# Designing a nanobody against a PqqD family protein

The target is a PqqD family protein.

Target sequence: MSKVVDITDKLNFEESPKLVIRGELYTVNDSAEAMLKMMAYFDDQPTAKTVVEVYEILFSEEDRNRINALKLNFQDLTTIIKAAMDLVRGADDDEESPS

Starting nanobody, numbered sequentially rather than by an antibody scheme: QVQLQESGGGLVQAGGSLRLSCAASAALDSYYVMGWYRQAPGKERAAAAAALYNGNTAAADSVKGRFTISRDNAKNTVYLQMNSLKPEDTAVYYCAAFDLSELRLKYWGQGTQVTVSS

Structure prediction before any mutation:
């Protein structure tokens, strides 16, 4: 008699986190491989080039095209990256009570 | 301020193994990715391995399958197990903490020399 065992509940399936911008979802690459790539690009201090490279690591080309179409300034891009990094570290959003 | 102290470096023959340790003077929480950089003579430093607070890890393609990073949050310690060492692995190895909120390397160790002889 063959035995089939479902181990789904014993596994830790985690989906990549998402940002919401104006109601649209953007997937953040939270893998350790992505973090290693980011560490490879950082020198003594972040530069504008570093921000662009991190942006390219964190988001797929498809999602970057959608974000770029929003025509955001550099400060807004930096804000998106910081929000993405909070998701990567697993920041608890319920600590941010004020709107 | 957090201090990082590496240990475990030294001279080893090609094909051998070493285990590096990095002790942090205080707990580093989920804001930090811990990792190892290395700088070979005459070359720029390169990221070799990273460990997230949740235990996920990665190693650079050049060392994947040979180097394994691990992170013990309870001991504030990060390890780098280096197997099948090659002469091109000769470098100063630096433990580092990358601050996800500030998007920069925040803490560095003094480095430990690894020398792999043929």
């Amino acid at each position: 008699m063959s035995k089939v065992v479902d181990i789904t509940d014993k596994l830790n399936f985690e989906e990549s986190p998402k940002l919401v911008i104006r109601g649209e979802l953007y997937t953040v690459n939270d893998s350790a491989e992505a973090m290693l790539k980011m560490m490879a690009y950082f020198d003594d201090q972040p530069t504008a080039k570093t921000v662009v490279e991190v942006y390219e690591i964190l988001f797929s080309e498809e999602d970057r095209n959608r974000i770029n179409a929003l025509k955001l300034n550099f400060q807004d891009l930096t804000t998106i990256i910081k929000a993405a990094m909070d998701l990567v570290r697993g920041a608890d959003d319920d600590e941010e009570s004020p709107s | 301020q957090v201090q990082l102290q590496e240990s475990g470096g030294g001279l080893v023959q090609a094909g051998g193994s070493l285990r590096l340790s990095c002790a942090a003077s205080a707990a580093l929480d989920s804001y930090y990715v811990m990792g190892w950089y290395r700088q070979a003579p005459g070359k720029e430093r390169a990221a070799a391995a990273a460990a997230l607070y949740n235990g996920n890890t990665a190693a650079a393609d050049s060392v994947k399958g040979r180097f394994t990073i691990s992170r013990d949050n309870a001991k504030n310690t990060v390890y780098l197990q280096m197997n099948s060492l090659k002469p091109e692995d000769t470098a100063v190895y630096y433990c580092a903490a990358f601050d996800l909120s500030e998007l920069r390397l925040k803490y560095w160790g003094q480095g430990t020399q690894v020398t792999v002889s043929s």

All structures and binding effects described here are predicted by computation, not measured in a laboratory.

## Trial 1: L52S + A59R + L103H

The starting design is the first reference. In its CDR2 loop, L52 rests against target A32 and M35, and A59 grazes target L36. In CDR3, L103 contacts target F42 and M85.

Together, the substitutions are predicted to weaken binding greatly and are discarded. No reliable bound structure emerges. Replacing two leucines with more polar residues plausibly costs hydrophobic contact, but no single substitution can be blamed.

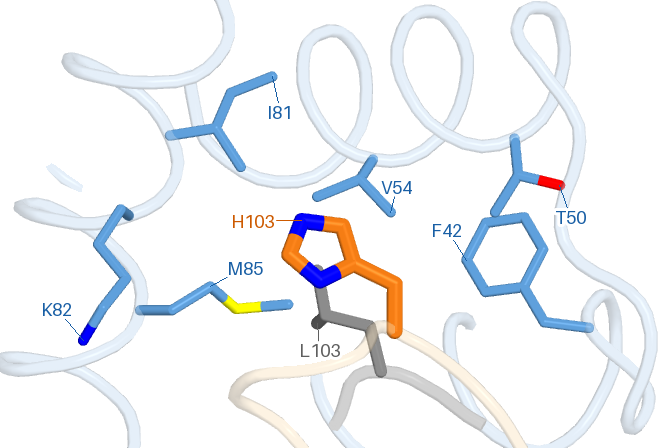
L103H with target residues including F42 and M85, showing the old side chain in gray, the new one in orange and the target in blue. These views use one predicted model apiece and draw its polar contacts as dashes; the discussion ignores those that don't recur across predictions.

## Trial 2: A58H

Binder A58, in CDR2, sets its methyl group against target helix residues A32, E33 and L36. Histidine puts a polar ring there.

Computed binding goes down, so alanine stays. H58 touches the same residues, and binder A47 gains contact with target L36. The contacts do not explain the decline, though the ring may fit awkwardly against the helix.

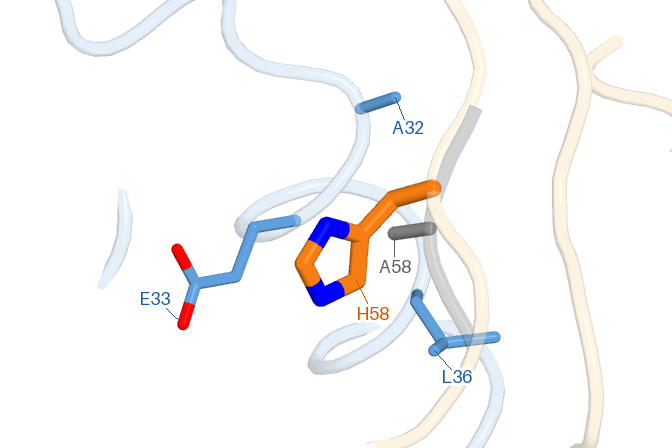
A58H with target A32, E33 and L36.

## Trial 3: L52F

Binder L52, which lies against target A32 and M35, becomes larger and aromatic.

Predicted binding is about the same, and the reference stands. F52 keeps target M35 and trades A32 for V88. Elsewhere, hydrogen bonds form to target D86 and the D44 backbone, while some packing on E33, L36 and A40 disappears. Gains and losses may cancel.

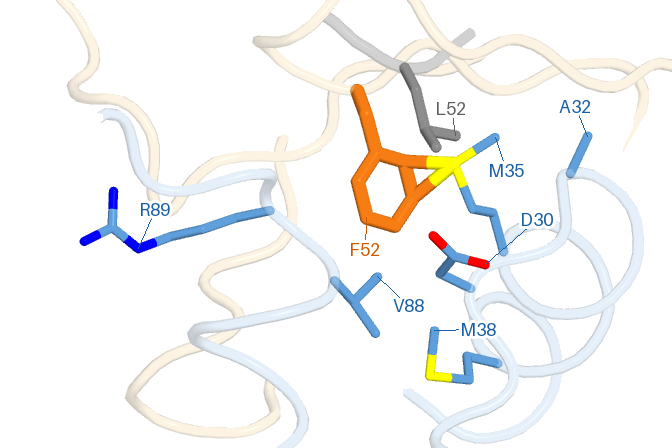
L52F with target residues including A32, M35 and V88.

## Trial 4: L103F

The same exchange is made at binder L103, which touches target F42 and M85.

Computed binding hardly moves, so leucine is retained. F103 leaves target F42 and lies against I81, K82 and M85. Binder R104 gains a hydrogen bond to the target D44 backbone, but binder F98 loses target M39. The ring seems to redistribute contact without improving it.

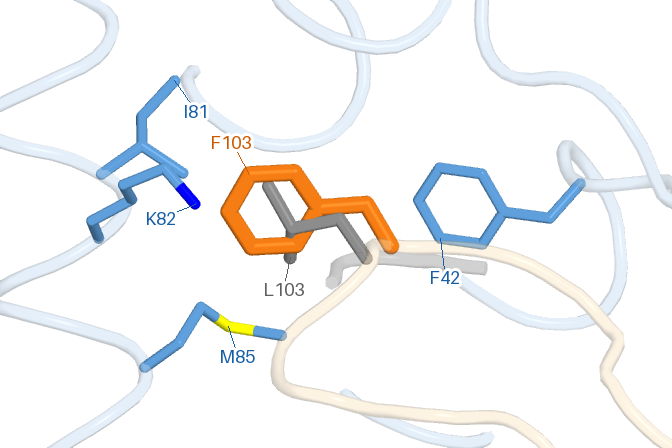
L103F with target F42, I81, K82 and M85.

## Trial 5: A58F

Binder A58, beside target A32, E33 and L36, now receives a nonpolar ring.

This design is predicted to bind worse and is dropped. F58 contacts target S31, A32, M35 and L36. Binder A50 moves from target L36 to M39, while binder V33 and A47 lose target M35 and A40, respectively. Since polar and nonpolar rings both fare poorly, bulk is a likely problem here.

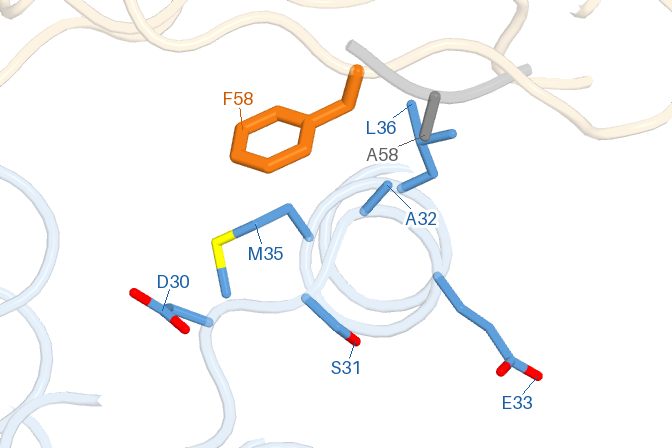
A58F with target residues including S31, A32, M35 and L36.

## Trial 6: S30Y

Binder S30, in CDR1, only brushes the target loop residue R89. Tyrosine keeps a hydroxyl group but carries it on a large ring.

The substitution is predicted to weaken binding and is not kept. Y30 lies against target R89, and binder Y31 loses its hydrogen bond to that arginine. The tyrosines may compete for one partner, although the lost bond need not be the cause.

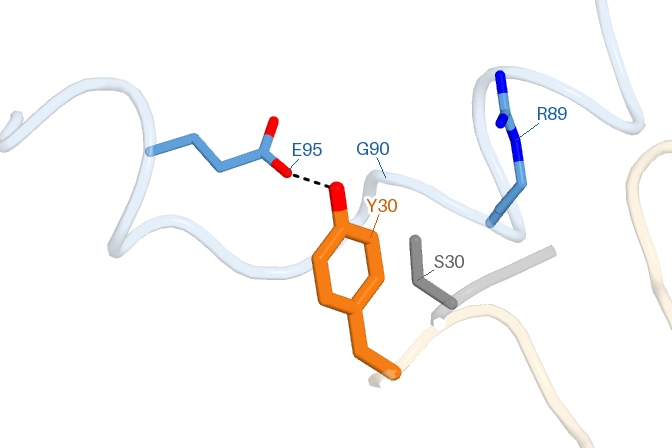
S30Y with target R89, G90 and E95.

## Trial 7: G35V

Binder G35, in CDR1, makes marginal contact with target M39. Valine adds a branched side chain where there was none.

Computed binding goes down sharply, and glycine stays. V35 does reach target M39, but binder Y31 loses its hydrogen bond to target R89, and binder V33 and A47 lose target M35 and A40. Glycine probably leaves room for the target's M39 side chain, and filling that room may disturb the surrounding fit.

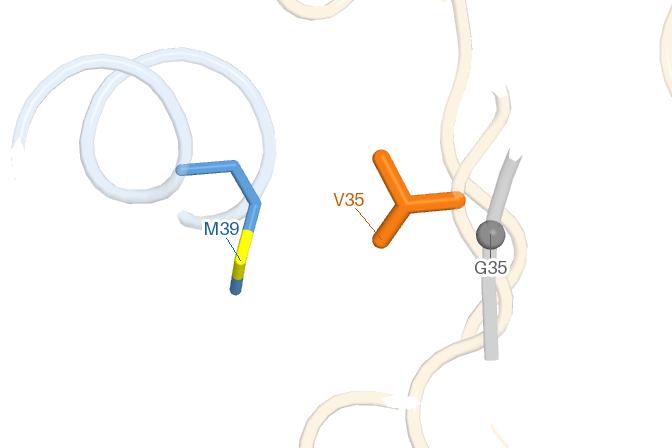
G35V with target M39.

## Trial 8: S30E + V33Y + A58W

Three binder residues grow at once. S30 grazes target R89, V33 in CDR1 sits on target M35 and M39, and A58 meets target A32, E33 and L36.

The combination is predicted to bind worse and is set aside. The nanobody shifts on the target. E30 still scarcely reaches target R89, Y33 keeps both methionines and hydrogen bonds to the target M35 backbone, and W58 retains only target L36. Binder R45 gains a salt bridge with target D43, while binder Y32 replaces Y31 against R89. Bulk at position 58 is a reasonable suspect, but its effect is not isolated.

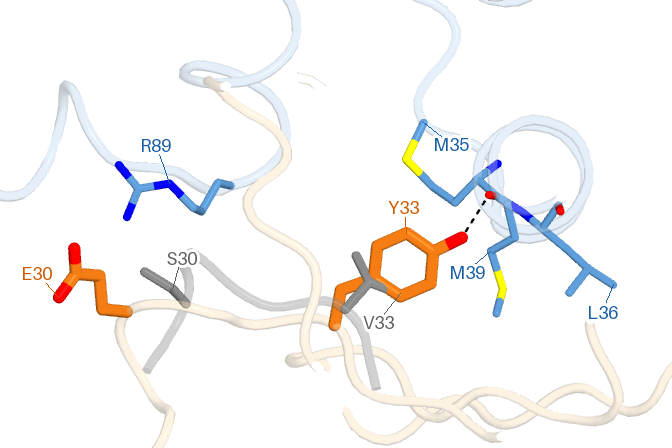
V33Y and S30E with target M35, L36, M39 and R89.

## Trial 9: A58S

Serine adds just a hydroxyl group to binder A58, where it faces target A32, E33 and L36.

Predicted binding weakens, leaving the reference in place. S58 has the same partners, so the contacts offer no explanation. Partly burying a hydroxyl without a new hydrogen bond may be costly. Taken with the ring substitutions, this suggests that the position needs to be both small and nonpolar.

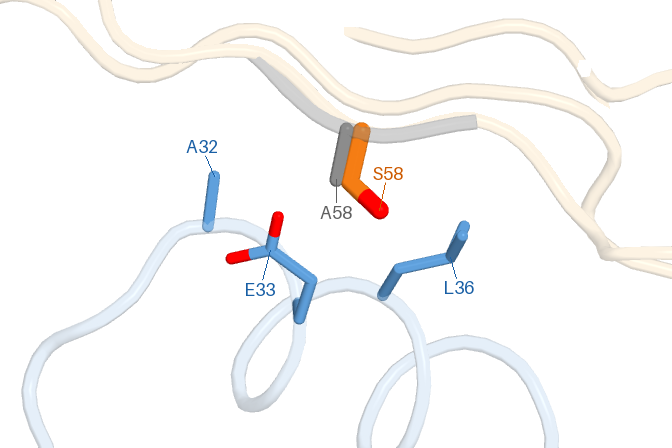
A58S with target A32, E33 and L36.

## Trial 10: R104Y

Binder R104, in CDR3, lightly touches target P46. Tyrosine replaces its positive charge with a neutral ring.

Computed binding is essentially unchanged, and arginine remains. Y104 only skims target F42, so neither residue appears to contribute much in this setting. Binder Y31 also loses its hydrogen bond to target R89, which suggests that this bond alone is worth little.

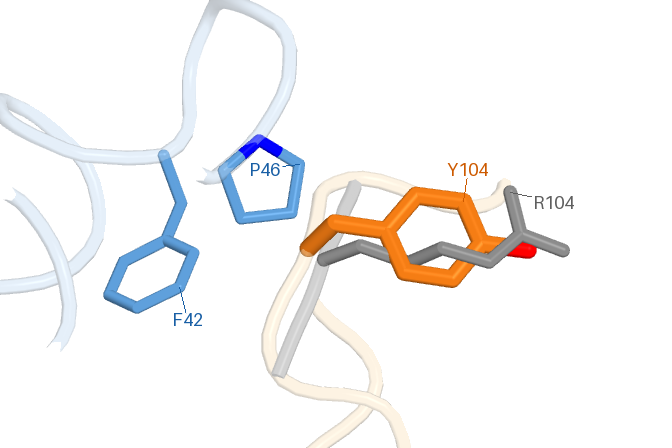
R104Y with target F42 and P46.

## Trial 11: Y31D

Binder Y31, in CDR1, lies against target R89 and hydrogen bonds to it. Aspartate is shorter and negatively charged.

The substitution is predicted to strengthen binding, and this design becomes the reference. D31 forms a salt bridge with target R89, and binder S101 also comes into contact with that arginine. A carboxylate probably complements its positive charge better than neutral tyrosine does.

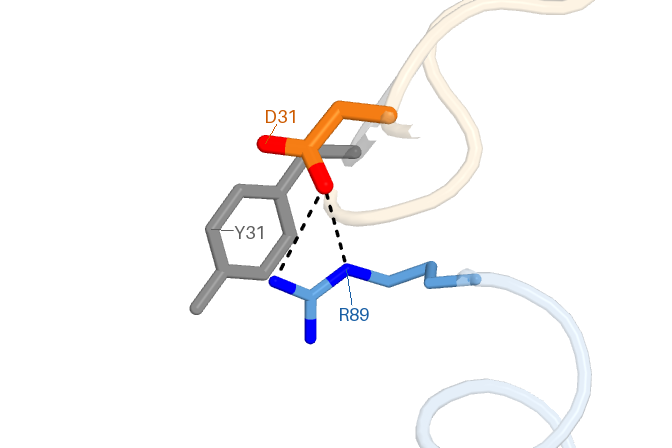
Y31D with target R89.

## Trial 12: F98W

Binder F98, in CDR3, contacts the hydrophobic target residues M38, M39 and F42. Tryptophan enlarges the ring system and adds a hydrogen bond donor.

Predicted binding stays level, so the reference keeps F98. W98 touches target M39 and F42 but not M38. Among other gains, binder R45 hydrogen bonds to the target F42 backbone. However, binder V33 and Y37 lose their contacts with target M39, including a hydrogen bond from Y37. The exchange appears roughly even.

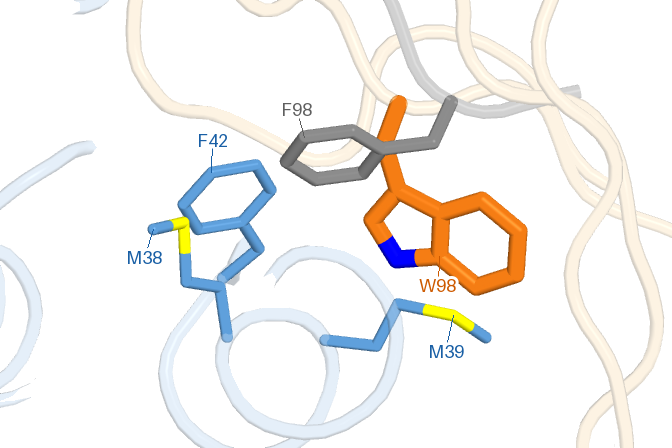
F98W with target M38, M39 and F42.

## Trial 13: A50F + L52P + S101Y

In the binder's CDR2, A50 touches target L36, and L52 touches target A32 and M35. In CDR3, S101 rests against target R89.

Computed binding falls steeply, and none of the three is kept. The complex cannot be modelled with confidence, so the new contacts are unknown. Proline could distort CDR2, and either aromatic ring could crowd the interface, but the trial cannot separate these possibilities.

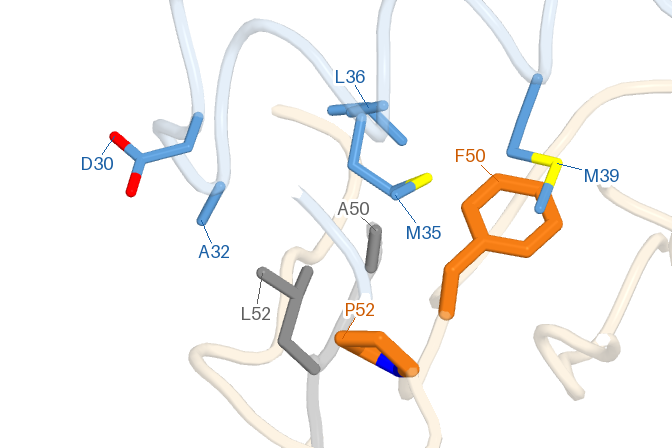
A50F and L52P with target residues including A32, M35 and L36.

## Trial 14: L105T

Binder L105, in CDR3, makes only glancing contact with target F42. Threonine is smaller and more polar.

Computed binding goes up, and L105T joins Y31D in the reference. T105 itself only brushes target F42 and D43, but binder framework residues Y37 and W108 now contact D43. The benefit may be indirect, with a shorter side chain letting this target loop settle against the framework.

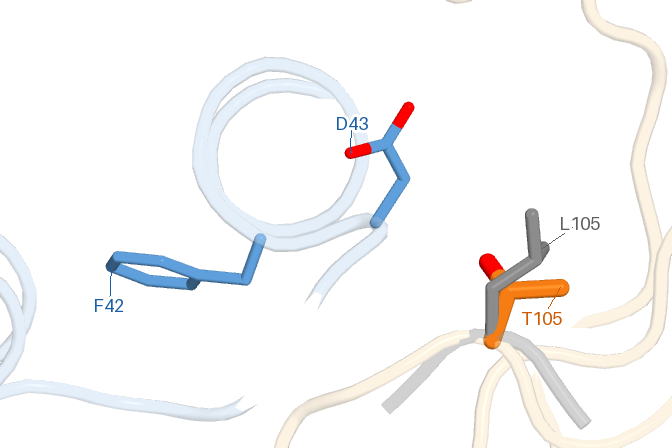
L105T with target F42 and D43.

## Trial 15: S101T

Binder S101 lies against target R89. Threonine preserves its hydroxyl and adds a methyl group.

The design is predicted to bind about as well as the reference and is not adopted. T101 hydrogen bonds to target R89 in place of the earlier packing. Such a bond may yield little when it merely replaces bonds to water.

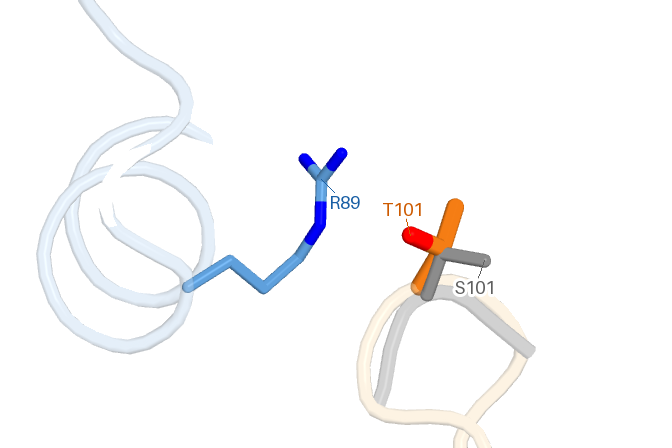
S101T with target R89.

## Trial 16: T105Y

Binder T105, at the fringe of target F42 and D43, becomes a much larger aromatic residue.

This is predicted to weaken binding, so threonine stays. Y105 contacts target M39, F42 and D43 and hydrogen bonds to the M39 backbone. Meanwhile, binder Y37 loses its own bond to that backbone and its contact with D43, and binder A47 loses target M39. The tyrosine seems to gain contacts by displacing its neighbours, consistent with threonine also outperforming the larger leucine.

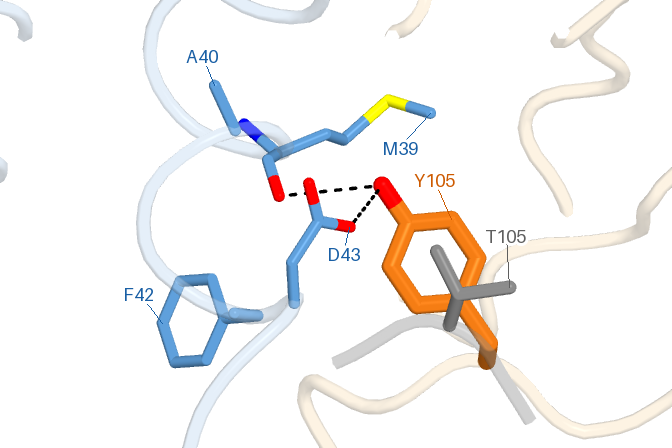
T105Y with target M39, A40, F42 and D43.

## Trial 17: V33I + F98W + S101T

Binder V33 touches target M35 and M39, binder F98 touches target M38, M39 and F42, and binder S101 touches target R89. Each becomes a somewhat larger residue of similar character.

The combination is predicted to bind better and becomes the reference. I33 keeps both methionines, W98 contacts target M38 and M39 and hydrogen bonds to the Y41 backbone, and T101 has no consistent partner. Binder Y37, L100 and R104 gain target F42, V88 and D44, respectively, while framework contacts with target A40 and D43 are lost.

F98W and S101T each made little difference alone, the former on an earlier reference. Isoleucine may fill the space beside the methionines better, or the substitutions may cooperate. Without a trial of V33I alone, the credit belongs to the set.

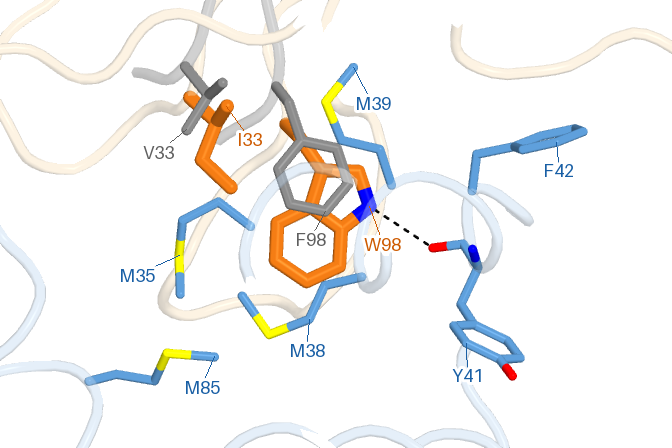
F98W and V33I with target residues including M35, M38, M39 and Y41.

## The final design and what the target favors

The best design carries Y31D + V33I + F98W + S101T + L105T. It is predicted to bind far better than the starting nanobody, and its interface is modelled with confidence.

Final sequence: QVQLQESGGGLVQAGGSLRLSCAASAALDSDYIMGWYRQAPGKERAAAAAALYNGNTAAADSVKGRFTISRDNAKNTVYLQMNSLKPEDTAVYYCAAWDLTELRTKYWGQGTQVTVSS

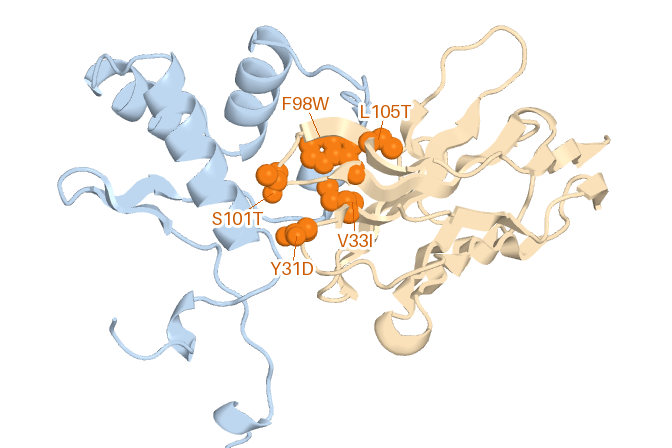
The final complex, with the target in pale blue, the binder in pale orange and side chains that differ from the start as orange spheres.

The predictions favor a closely fitting hydrophobic surface over the target's methionine-rich helices. Binder I33 and L52 supply aliphatic side chains around target M35, an aromatic residue at binder position 98 covers target M38 and M39, and binder L100 meets target M85, V88 and R89. Binder Y37 hydrogen bonds to the target M39 backbone and joins binder T105 and W108 against target F42.

At the target's loops, the predictions favor complementary charge. The clearest case is binder D31 opposite target R89, whose backbone also hydrogen bonds to binder S30. Binder R104 pairs with target D44 in the final model, though the value of that salt bridge is untested.

The predictions also favor keeping certain binder positions small: glycine at 35, alanine at 58, serine over tyrosine at 30, and threonine over leucine or tyrosine at 105. They argue against a hydroxyl at 58 and against added bulk at these sites, where a larger side chain can gain contacts of its own while computed binding goes down.